The target is a cupredoxin from Pleosporales.

Target sequence: MFSSTLVALAALPLAFAQYYPQANATSTYAPSASGTAAPAVQTVTVGLGGLIFTPDTIHAKAGEKIAFEFYPKNHSVVQADFDNPCNPSDNAIFSGFFPTTAPGPNEKTFEITVKDDKPIWLYCAALLPSPHCAQGMVAVINPP

Starting nanobody, numbered sequentially along the chain: EVQLVESGGGLVQAGGSLRLSCVASGIIFDDDTMAWYRQPPGNERDWVATISDSETDYADSVKGRFTVSRDNAKNTLYLQMNSLEPEDTATYYCWDNDDLIWGQGTLVTVSS

The predicted pose of the binder on its target:
Amino acid sequence: MFSSTLVALAALPLAFAQYYPQANATSTYAPSASGTAAPAVQTVTVGLGGLIFTPDTIHAKAGEKIAFEFYPKNHSVVQADFDNPCNPSDNAIFSGFFPTTAPGPNEKTFEITVKDDKPIWLYCAALLPSPHCAQGMVAVINPP
Amino acid sequence: EVQLVESGGGLVQAGGSLRLSCVASGIIFDDDTMAWYRQPPGNERDWVATISDSETDYADSVKGRFTVSRDNAKNTLYLQMNSLEPEDTATYYCWDNDDLIWGQGTLVTVSS
């Protein structure tokens, strides 16, 4: 019986990482709004032009941030284990779903901070019109 | 704690029908995308059907024979399985795609 394969960070969950003027929870974005200078923030589009992350291979150092922008129709970012694709890992990164009206992007984004140089395997968990992950909607941060 | 509990599995002869139910507790799933998966003995878990709002989709192997539906007032997801074949033998799992939660599974055995 699964009693919660779910992410404890469900907390984050629902929620998305967002931008805010301050307070925070996310979607409207970040600590800030990321205007940090950070050249340390990379943007990945999710669903622009098809069932695809662009780029689908990301290189980032610890401390760098990756912001995911969502495009029509409905997509997500979920972490999987390498040897169990299309299924969430324990304590997986999980953005929730971002239904988006054309042309996009969604006004809300999802942002993560990379913690180390280990690979992070990602996929979209949307299941309509058919499972997106089975159609190749996957990405990797810091491939081995 | 959120739980999904399947029921309705059992032994049925080829050509027969079963209806599986999946009851959620701890959440109300009325707008969630829900799915059925199955795991044949000794094999990996395979996707069977998805429902989101009124939109549904099915694996090719079950199209025309299986119907997914839900009753939001009862917080219950259903899978009507008709014209069952021995190849449909599996443990069937309910999946809440929005919360990433599996049910416990219910075994369906189709004998010839």
């Amino acid at each position: 019986m699964f009693s919660s394969t779910l992410v404890a960070l469900a907390a984050l969950p629902l929620a998305f990482a967002q931008y805010y003027p301050q307070a925070n929870a996310t979607s409207t974005y970040a600590p800030s709004a990321s205007g940090t200078a950070a050249p340390a923030v990379q943007t990945v589009t999710v669903g622009l032009g098809g069932l695809i992350f662009t780029p689908d291979t990301i290189h980032a150092k610890a401390g760098e941030k990756i912001a995911f922008e969502f495009y029509p129709k409905n997509h997500s970012v979920v972490q999987a284990d390498f040897d169990n694709p299309c299924n969430p890992s324990d304590n997986a990164i999980f953005s929730g779903f971002f239904p988006t009206t054309a042309p996009g992007p969604n006004e809300k984004t999802f942002e993560i901070t990379v913690k180390d140089d280990k690979p992070i395997w990602l996929y979209c968990a949307a299941l309509l019109p058919s499972p997106h992950c089975a159609q190749g909607m996957v990405a990797v941060i810091n491939p081995p | 704690e959120v739980q999904l509990v399947e029921s309705g599995g059992g032994l049925v002869q080829a050509g027969g029908s079963l209806r599986l139910s999946c009851v959620a507790s701890g959440i109300i799933f009325d707008d969630d995308t829900m799915a059925w998966y199955r795991q044949p003995p000794g094999n990996e878990r395979d996707w069977v059907a998805t429902i989101s709002d009124s939109e549904t989709d099915y694996a090719d192997s079950v199209k025309g024979r299986f119907t997914v539906s839900r009753d939001n007032a009862k917080n219950t997801l259903y899978l009507q399985m008709n014209s069952l074949e021995p190849e449909d033998t599996a443990t069937y799992y309910c999946w809440d795609n929005d919360d990433l939660i599996w049910g416990q599974g219910t075994l369906v055995t189709v004998s010839s």

Every structure and binding effect described here is computed, and however plausible, none has been measured.

## Variant 1

Q: What follows from mutating the binder's CDR3 from D to S at position 98 and L to T at position 100?

A: The pair is predicted to impair binding. Neither the starting design nor this variant docks reliably, so contacts cannot explain the loss. The starting design remains the current lead.

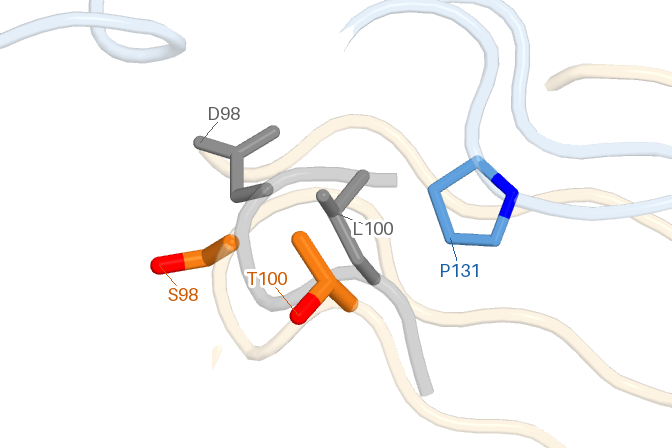
D98S and L100T near target P131, with the old binder overlaid on the new pose; in all close-ups, old side chains are gray, new ones orange and target residues blue. Only one of the repeated predictions is pictured each time, with dashes for its possible hydrogen bonds; a bond that most other predictions lack is treated as absent in the text.

## Variant 2

Q: How does the binder fare with S to N at position 52 in CDR2 and L to S at position 100?

A: Predicted affinity decreases. Serine removes much of leucine's nonpolar surface, but with the placement still uncertain, neither mutation can be singled out.

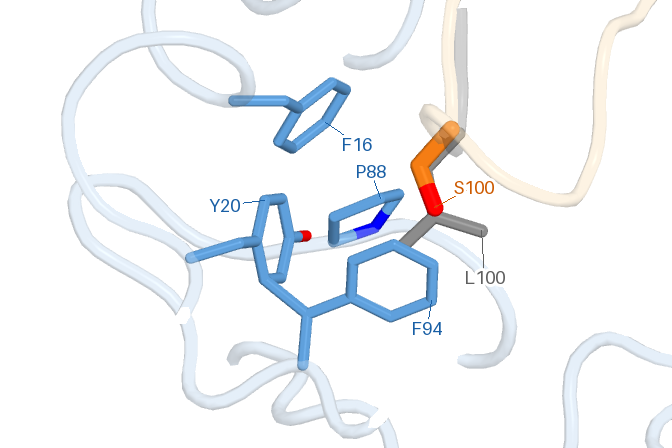
L100S near target F16, Y20, P88 and F94, with the old binder overlaid on the new pose.

## Variant 3

Q: What does N to E at position 97 in CDR3 do?

A: It is predicted to impair binding. A neutral amide becomes a longer, negatively charged side chain, though no dependable pose shows what either meets.

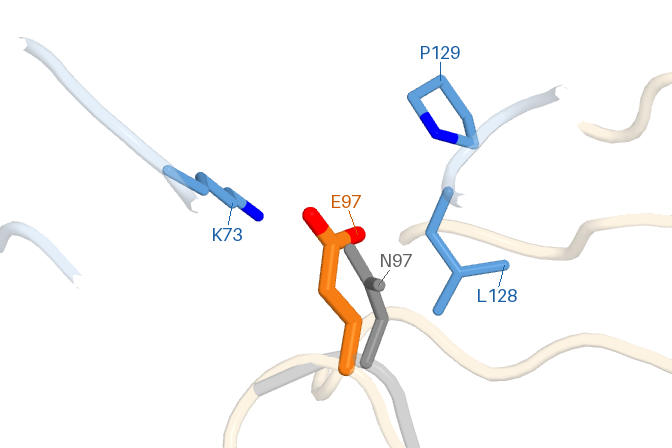
N97E near target K73, L128 and P129, with the old binder overlaid on the new pose.

## Variant 4

Q: What about D to L at position 57 in CDR2, together with N to M at position 97?

A: Predicted affinity decreases. Making both polar residues hydrophobic yields no settled interface, and the cause of the loss is unclear.

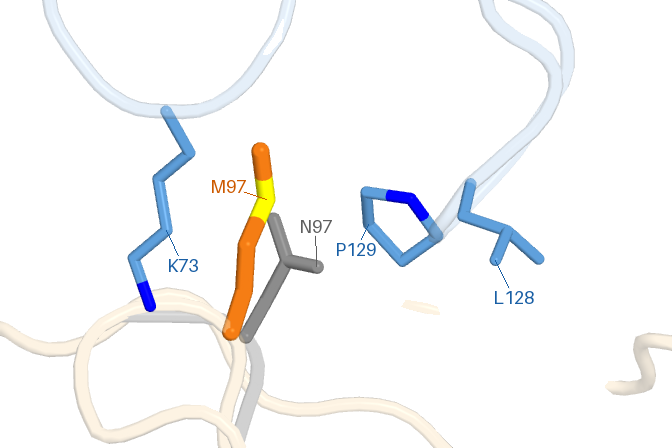
N97M near target K73, L128 and P129, with the old binder overlaid on the new pose.

## Variant 5

Q: What is the effect of L to Y at position 100?

A: This mutation is predicted to impair binding. Tyrosine adds an aromatic ring and a hydroxyl, but the docking is too uncertain to assign them partners.

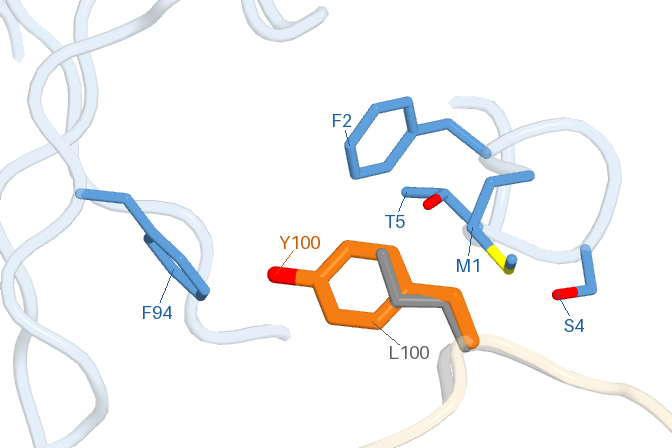
L100Y near target M1, F2, S4, T5 and F94, with the old binder overlaid on the new pose.

## Variant 6

Q: What happens with T to H at position 50 in CDR2 and L to F at position 100?

A: Predicted affinity is essentially unchanged. A defined pose does appear: binder H50 rests against target L127 and L128, and binder F100 sits among target Y20, V78, P88, F94, F97 and A125. These largely nonpolar patches plausibly suit the rings, yet the starting design stays the current lead.

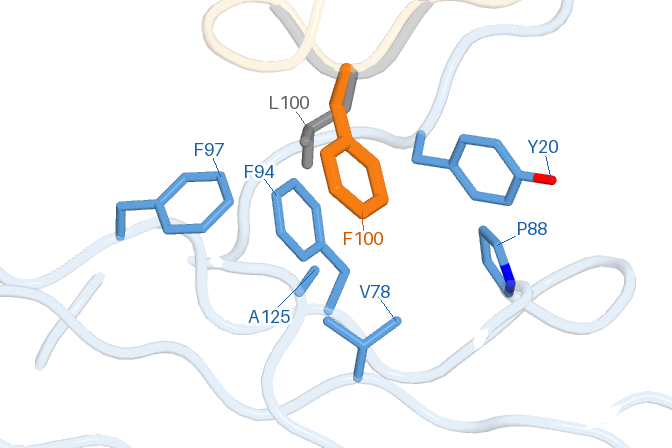
L100F among target Y20, V78, P88, F94, F97 and A125, with the old binder overlaid on the new pose.

## Variant 7

Q: How does L to Q at position 100 compare with the current lead?

A: Predicted affinity decreases. Glutamine is close to leucine in size but polar, which may matter, although neither design has a trustworthy pose.

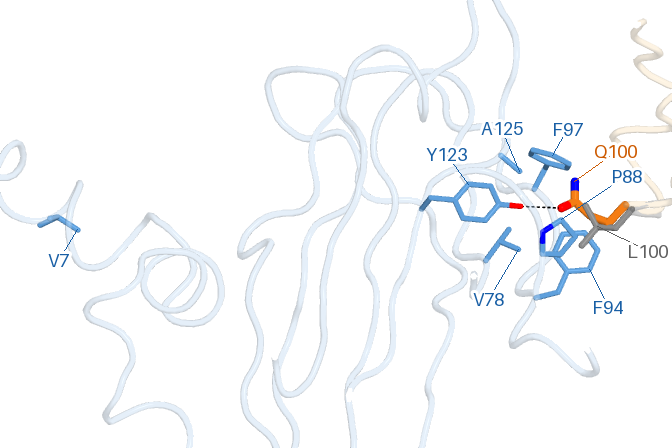
L100Q near target V7, V78, P88, F94, F97, Y123 and A125.

## Variant 8

Q: What comes of T to F at position 50?

A: The mutation is predicted to impair binding. A bulky ring replaces a small hydroxyl-bearing side chain, and the complex remains too poorly defined to show why that hurts.

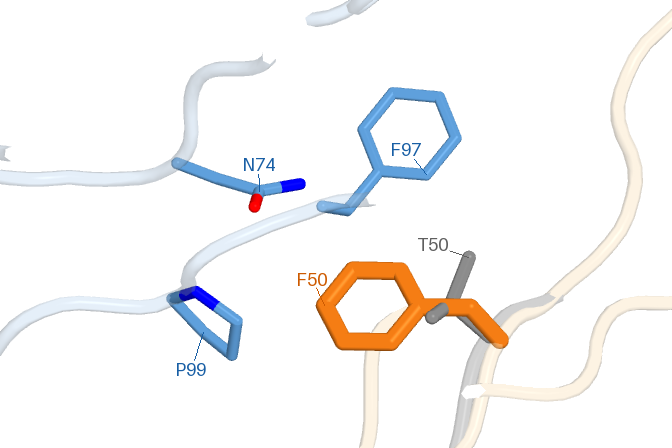
T50F near target N74, F97 and P99, with the old binder overlaid on the new pose.

## Variant 9

Q: What does D to G at position 57 do?

A: Predicted affinity increases greatly, and this variant becomes the current lead. The binder now docks in a defined way, with G57 just grazing target L128 and P129. Since glycine offers little contact itself, the gain probably comes from clearing a side chain away from this nonpolar loop, or from added backbone freedom.

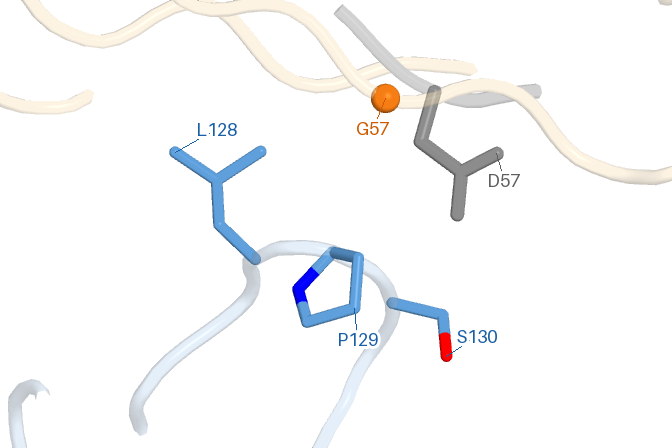
D57G beside target L128, P129 and S130.

## Variant 10

Q: With G57 carried forward, what follows from T to V at position 50 and L to Y at position 100?

A: The pair is predicted to impair binding severely, and the defined pose is lost. In the current lead, binder T50 lies against target L127 and L128 and hydrogen-bonds to the L127 backbone, while binder L100 nestles against target P88 and F94. Valine lacks threonine's hydroxyl and tyrosine is bulkier than leucine, so either could be responsible.

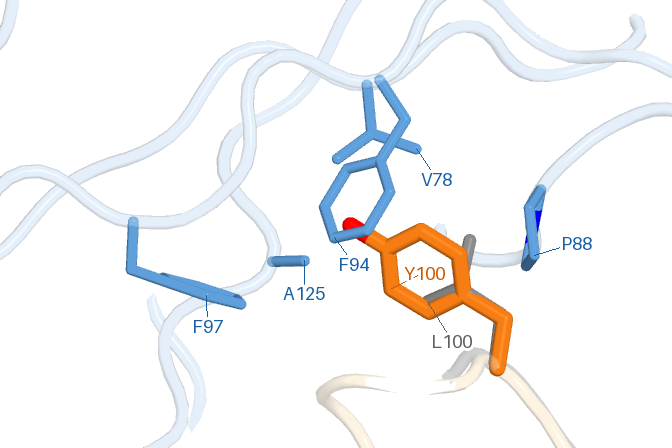
L100Y near target V78, P88, F94, F97 and A125, with the variant overlaid on the earlier design's pose.

## Variant 11

Q: How does CDR2 respond to T to L at position 56 and G to Y at position 57?

A: Predicted affinity decreases sharply. Binder T56 and G57 both brush target L128 in the current lead, and G57 also skims P129. The variant has no reliable placement, perhaps because the larger side chains crowd this loop.

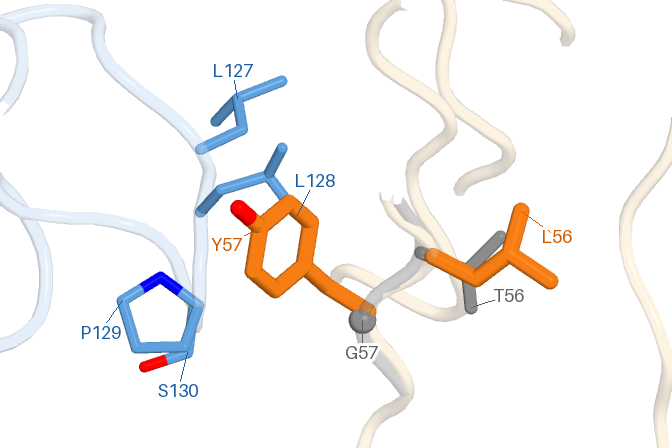
T56L and G57Y near target L127, L128, P129 and S130, with the variant overlaid on the earlier design's pose.

## Variant 12

Q: What results from T to W at position 50 and G to M at position 57?

A: A large decrease in affinity is predicted. The docking becomes uncertain, taking with it the hydrogen bond from binder T50 to target L127. Both mutations add bulk facing target L127 to P129, so crowding is plausible, but their shares cannot be separated.

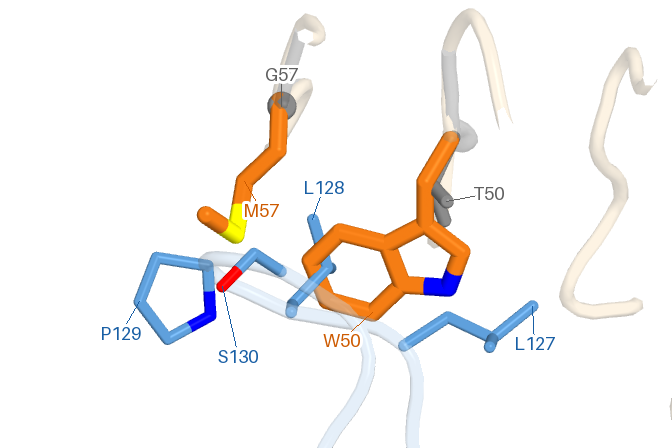
T50W and G57M near target L127, L128, P129 and S130, with the variant overlaid on the earlier design's pose.

## Variant 13

Q: What happens with E to L at position 55 in CDR2 and N to F at position 97?

A: Together they are predicted to impair binding heavily, and no stable pose survives. In the current lead, binder E55 leans on target L128, while binder N97 contacts target F97 and L127 and hydrogen-bonds to the A125 backbone. A phenylalanine side chain cannot make that bond, which may account for part of the loss.

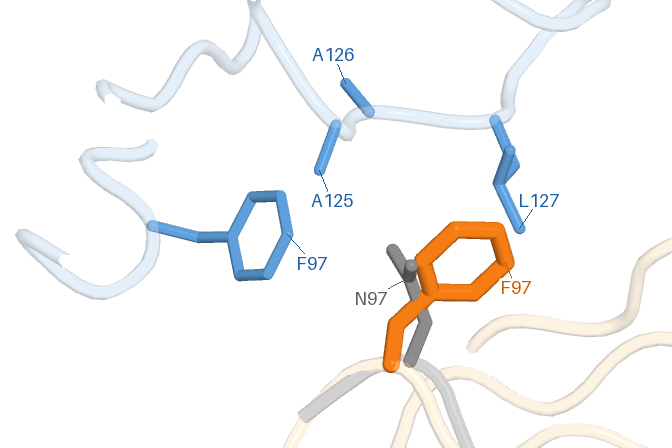
N97F near target F97, A125, A126 and L127, with the variant overlaid on the earlier design's pose.

## Variant 14

Q: What is the effect of D to E at position 30 in CDR1 and D to T at position 98?

A: The pair is predicted to improve binding and joins G57 in the current lead. Binder position 30 has no persistent target contact either way, and T98 only skims target F94 and F97, as D98 does. The pose shifts, and removing a charge beside aromatic rings may help, but the contacts do not explain the gain.

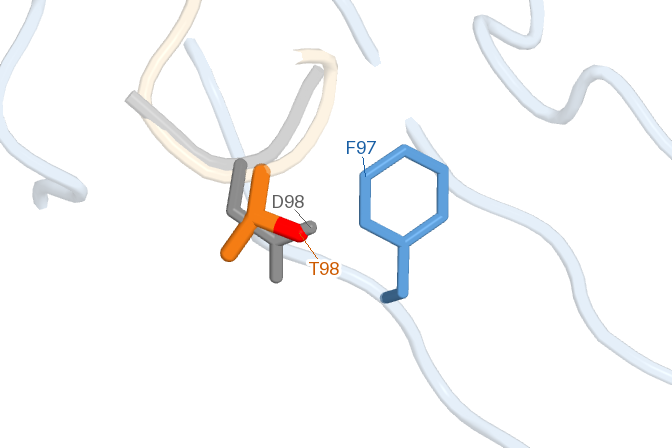
D98T beside target F97, with the old binder overlaid on the new pose.

## Variant 15

Q: What does T to V at position 56 do?

A: Predicted affinity stays about level, so the current lead keeps T56. The pose moves, but both similarly shaped side chains only brush target L128, suggesting that the hydroxyl matters little here.

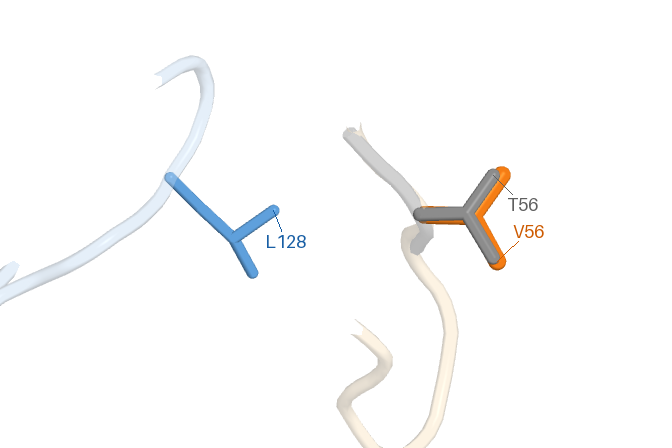
T56V beside target L128.

## Variant 16

Q: How does G to M at position 57 fare on its own?

A: Predicted affinity decreases. Binder M57 presses against target L128 and P129, which glycine only grazes. The pose shifts, bringing binder L100 against target V78 and letting binder W102 hydrogen-bond to target N87. More contact need not mean a better fit: the side chain may hold the binder out of its preferred position.

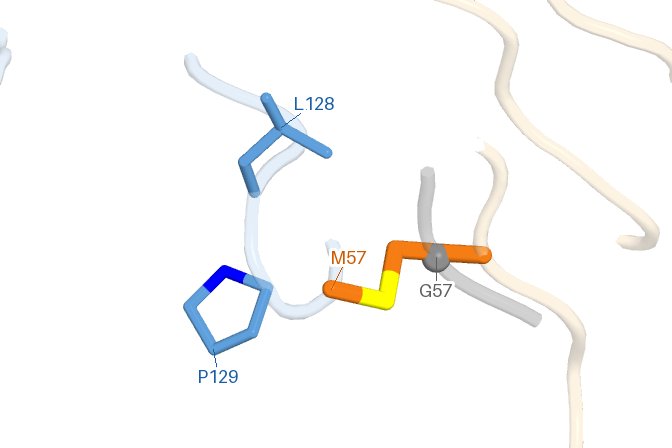
G57M beside target L128 and P129.

## Variant 17

Q: What does L to Y at position 100 do in the current lead?

A: It is predicted to impair binding severely. Binder L100 sits firmly against target P88 and F94, whereas Y100, in a shifted pose, makes only glancing contact with target V78, P88, F94, Y123 and A125. The longer, hydroxyl-tipped ring apparently seats poorly in this largely nonpolar patch.

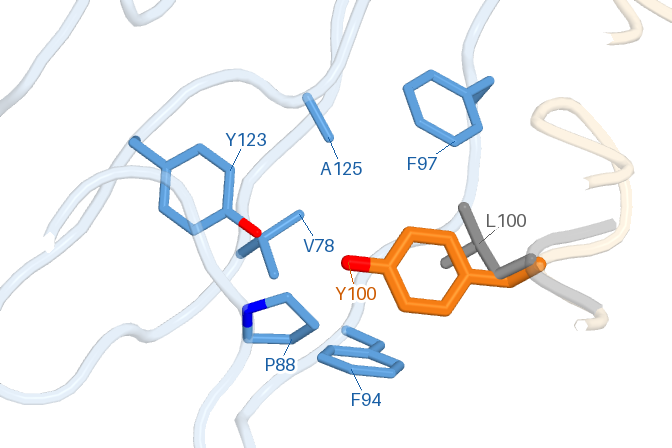
L100Y near target V78, P88, F94, F97, Y123 and A125, with the old binder overlaid on the new pose.

## Variant 18

Q: What follows from W to Q at position 95 and D to R at position 99, both in CDR3?

A: Predicted affinity increases greatly, making this the current lead. Binder W95 rests on target P88, whereas Q95 just reaches target L127. Position 99 trades a light touch on target Y19 for equally light ones on Y20 and F94. As the pose shifts, binder Y37 gains contact with target L127, and binder L100 with target V78. Shedding tryptophan's bulk or reversing the charge may allow better seating, but neither is tested alone.

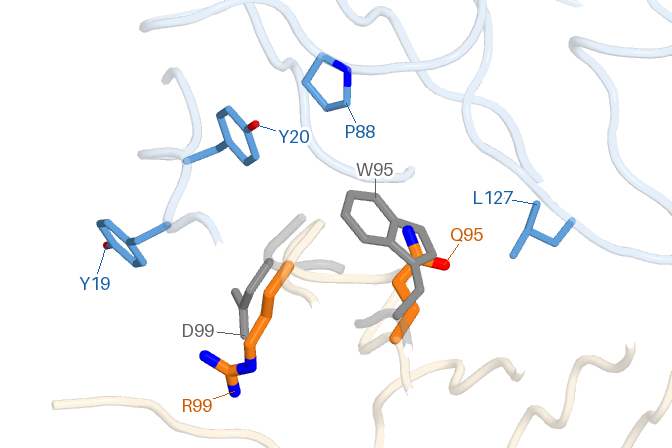
W95Q and D99R near target Y19, Y20, P88 and L127.

## The overall best design

Variant 18 is the best overall, with a confidently modelled interface and far higher predicted affinity than the start. It carries D to E at position 30, D to G at 57, W to Q at 95, D to T at 98 and D to R at 99.

Final sequence: EVQLVESGGGLVQAGGSLRLSCVASGIIFEDDTMAWYRQPPGNERDWVATISDSETGYADSVKGRFTVSRDNAKNTLYLQMNSLEPEDTATYYCQDNTRLIWGQGTLVTVSS

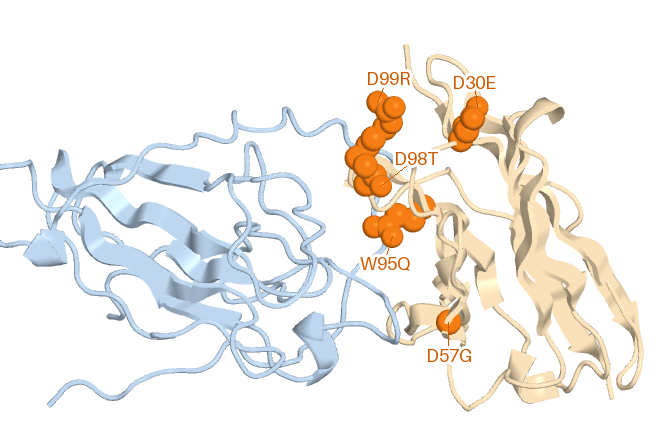
The whole final complex, with the target pale blue, the binder pale orange and side chains that differ from the start as orange spheres.

## What this target wants

The predictions favor a binder that covers two largely nonpolar loop patches. At the first, target L127 is met by binder Y37, T50 and N97, target L128 by binder T50 and E55, and target S130 and P131 by binder W47. At the second, binder L100 fits against target Y20, V78, P88 and F94. Elsewhere, binder E44 contacts target A11, and binder I101 contacts target Q18.

The favored side chains are glycine at binder position 57, compact threonine at 50, hydrophobic leucine at 100, and asparagine at 97, which hydrogen-bonds to the target's A125 backbone. Position 56 tolerates threonine or valine. Q95 with R99, and E30 with T98, are supported only as pairs.

The predictions argue against added bulk at binder position 57, tyrosine or polar residues at 100, and replacing N97. Large rings at 50 also fare poorly, although H50 paired with F100 is neutral in the starting design. Overall, the models favor leaving the binder room to settle against these loops over enlarging side chains to gain contact.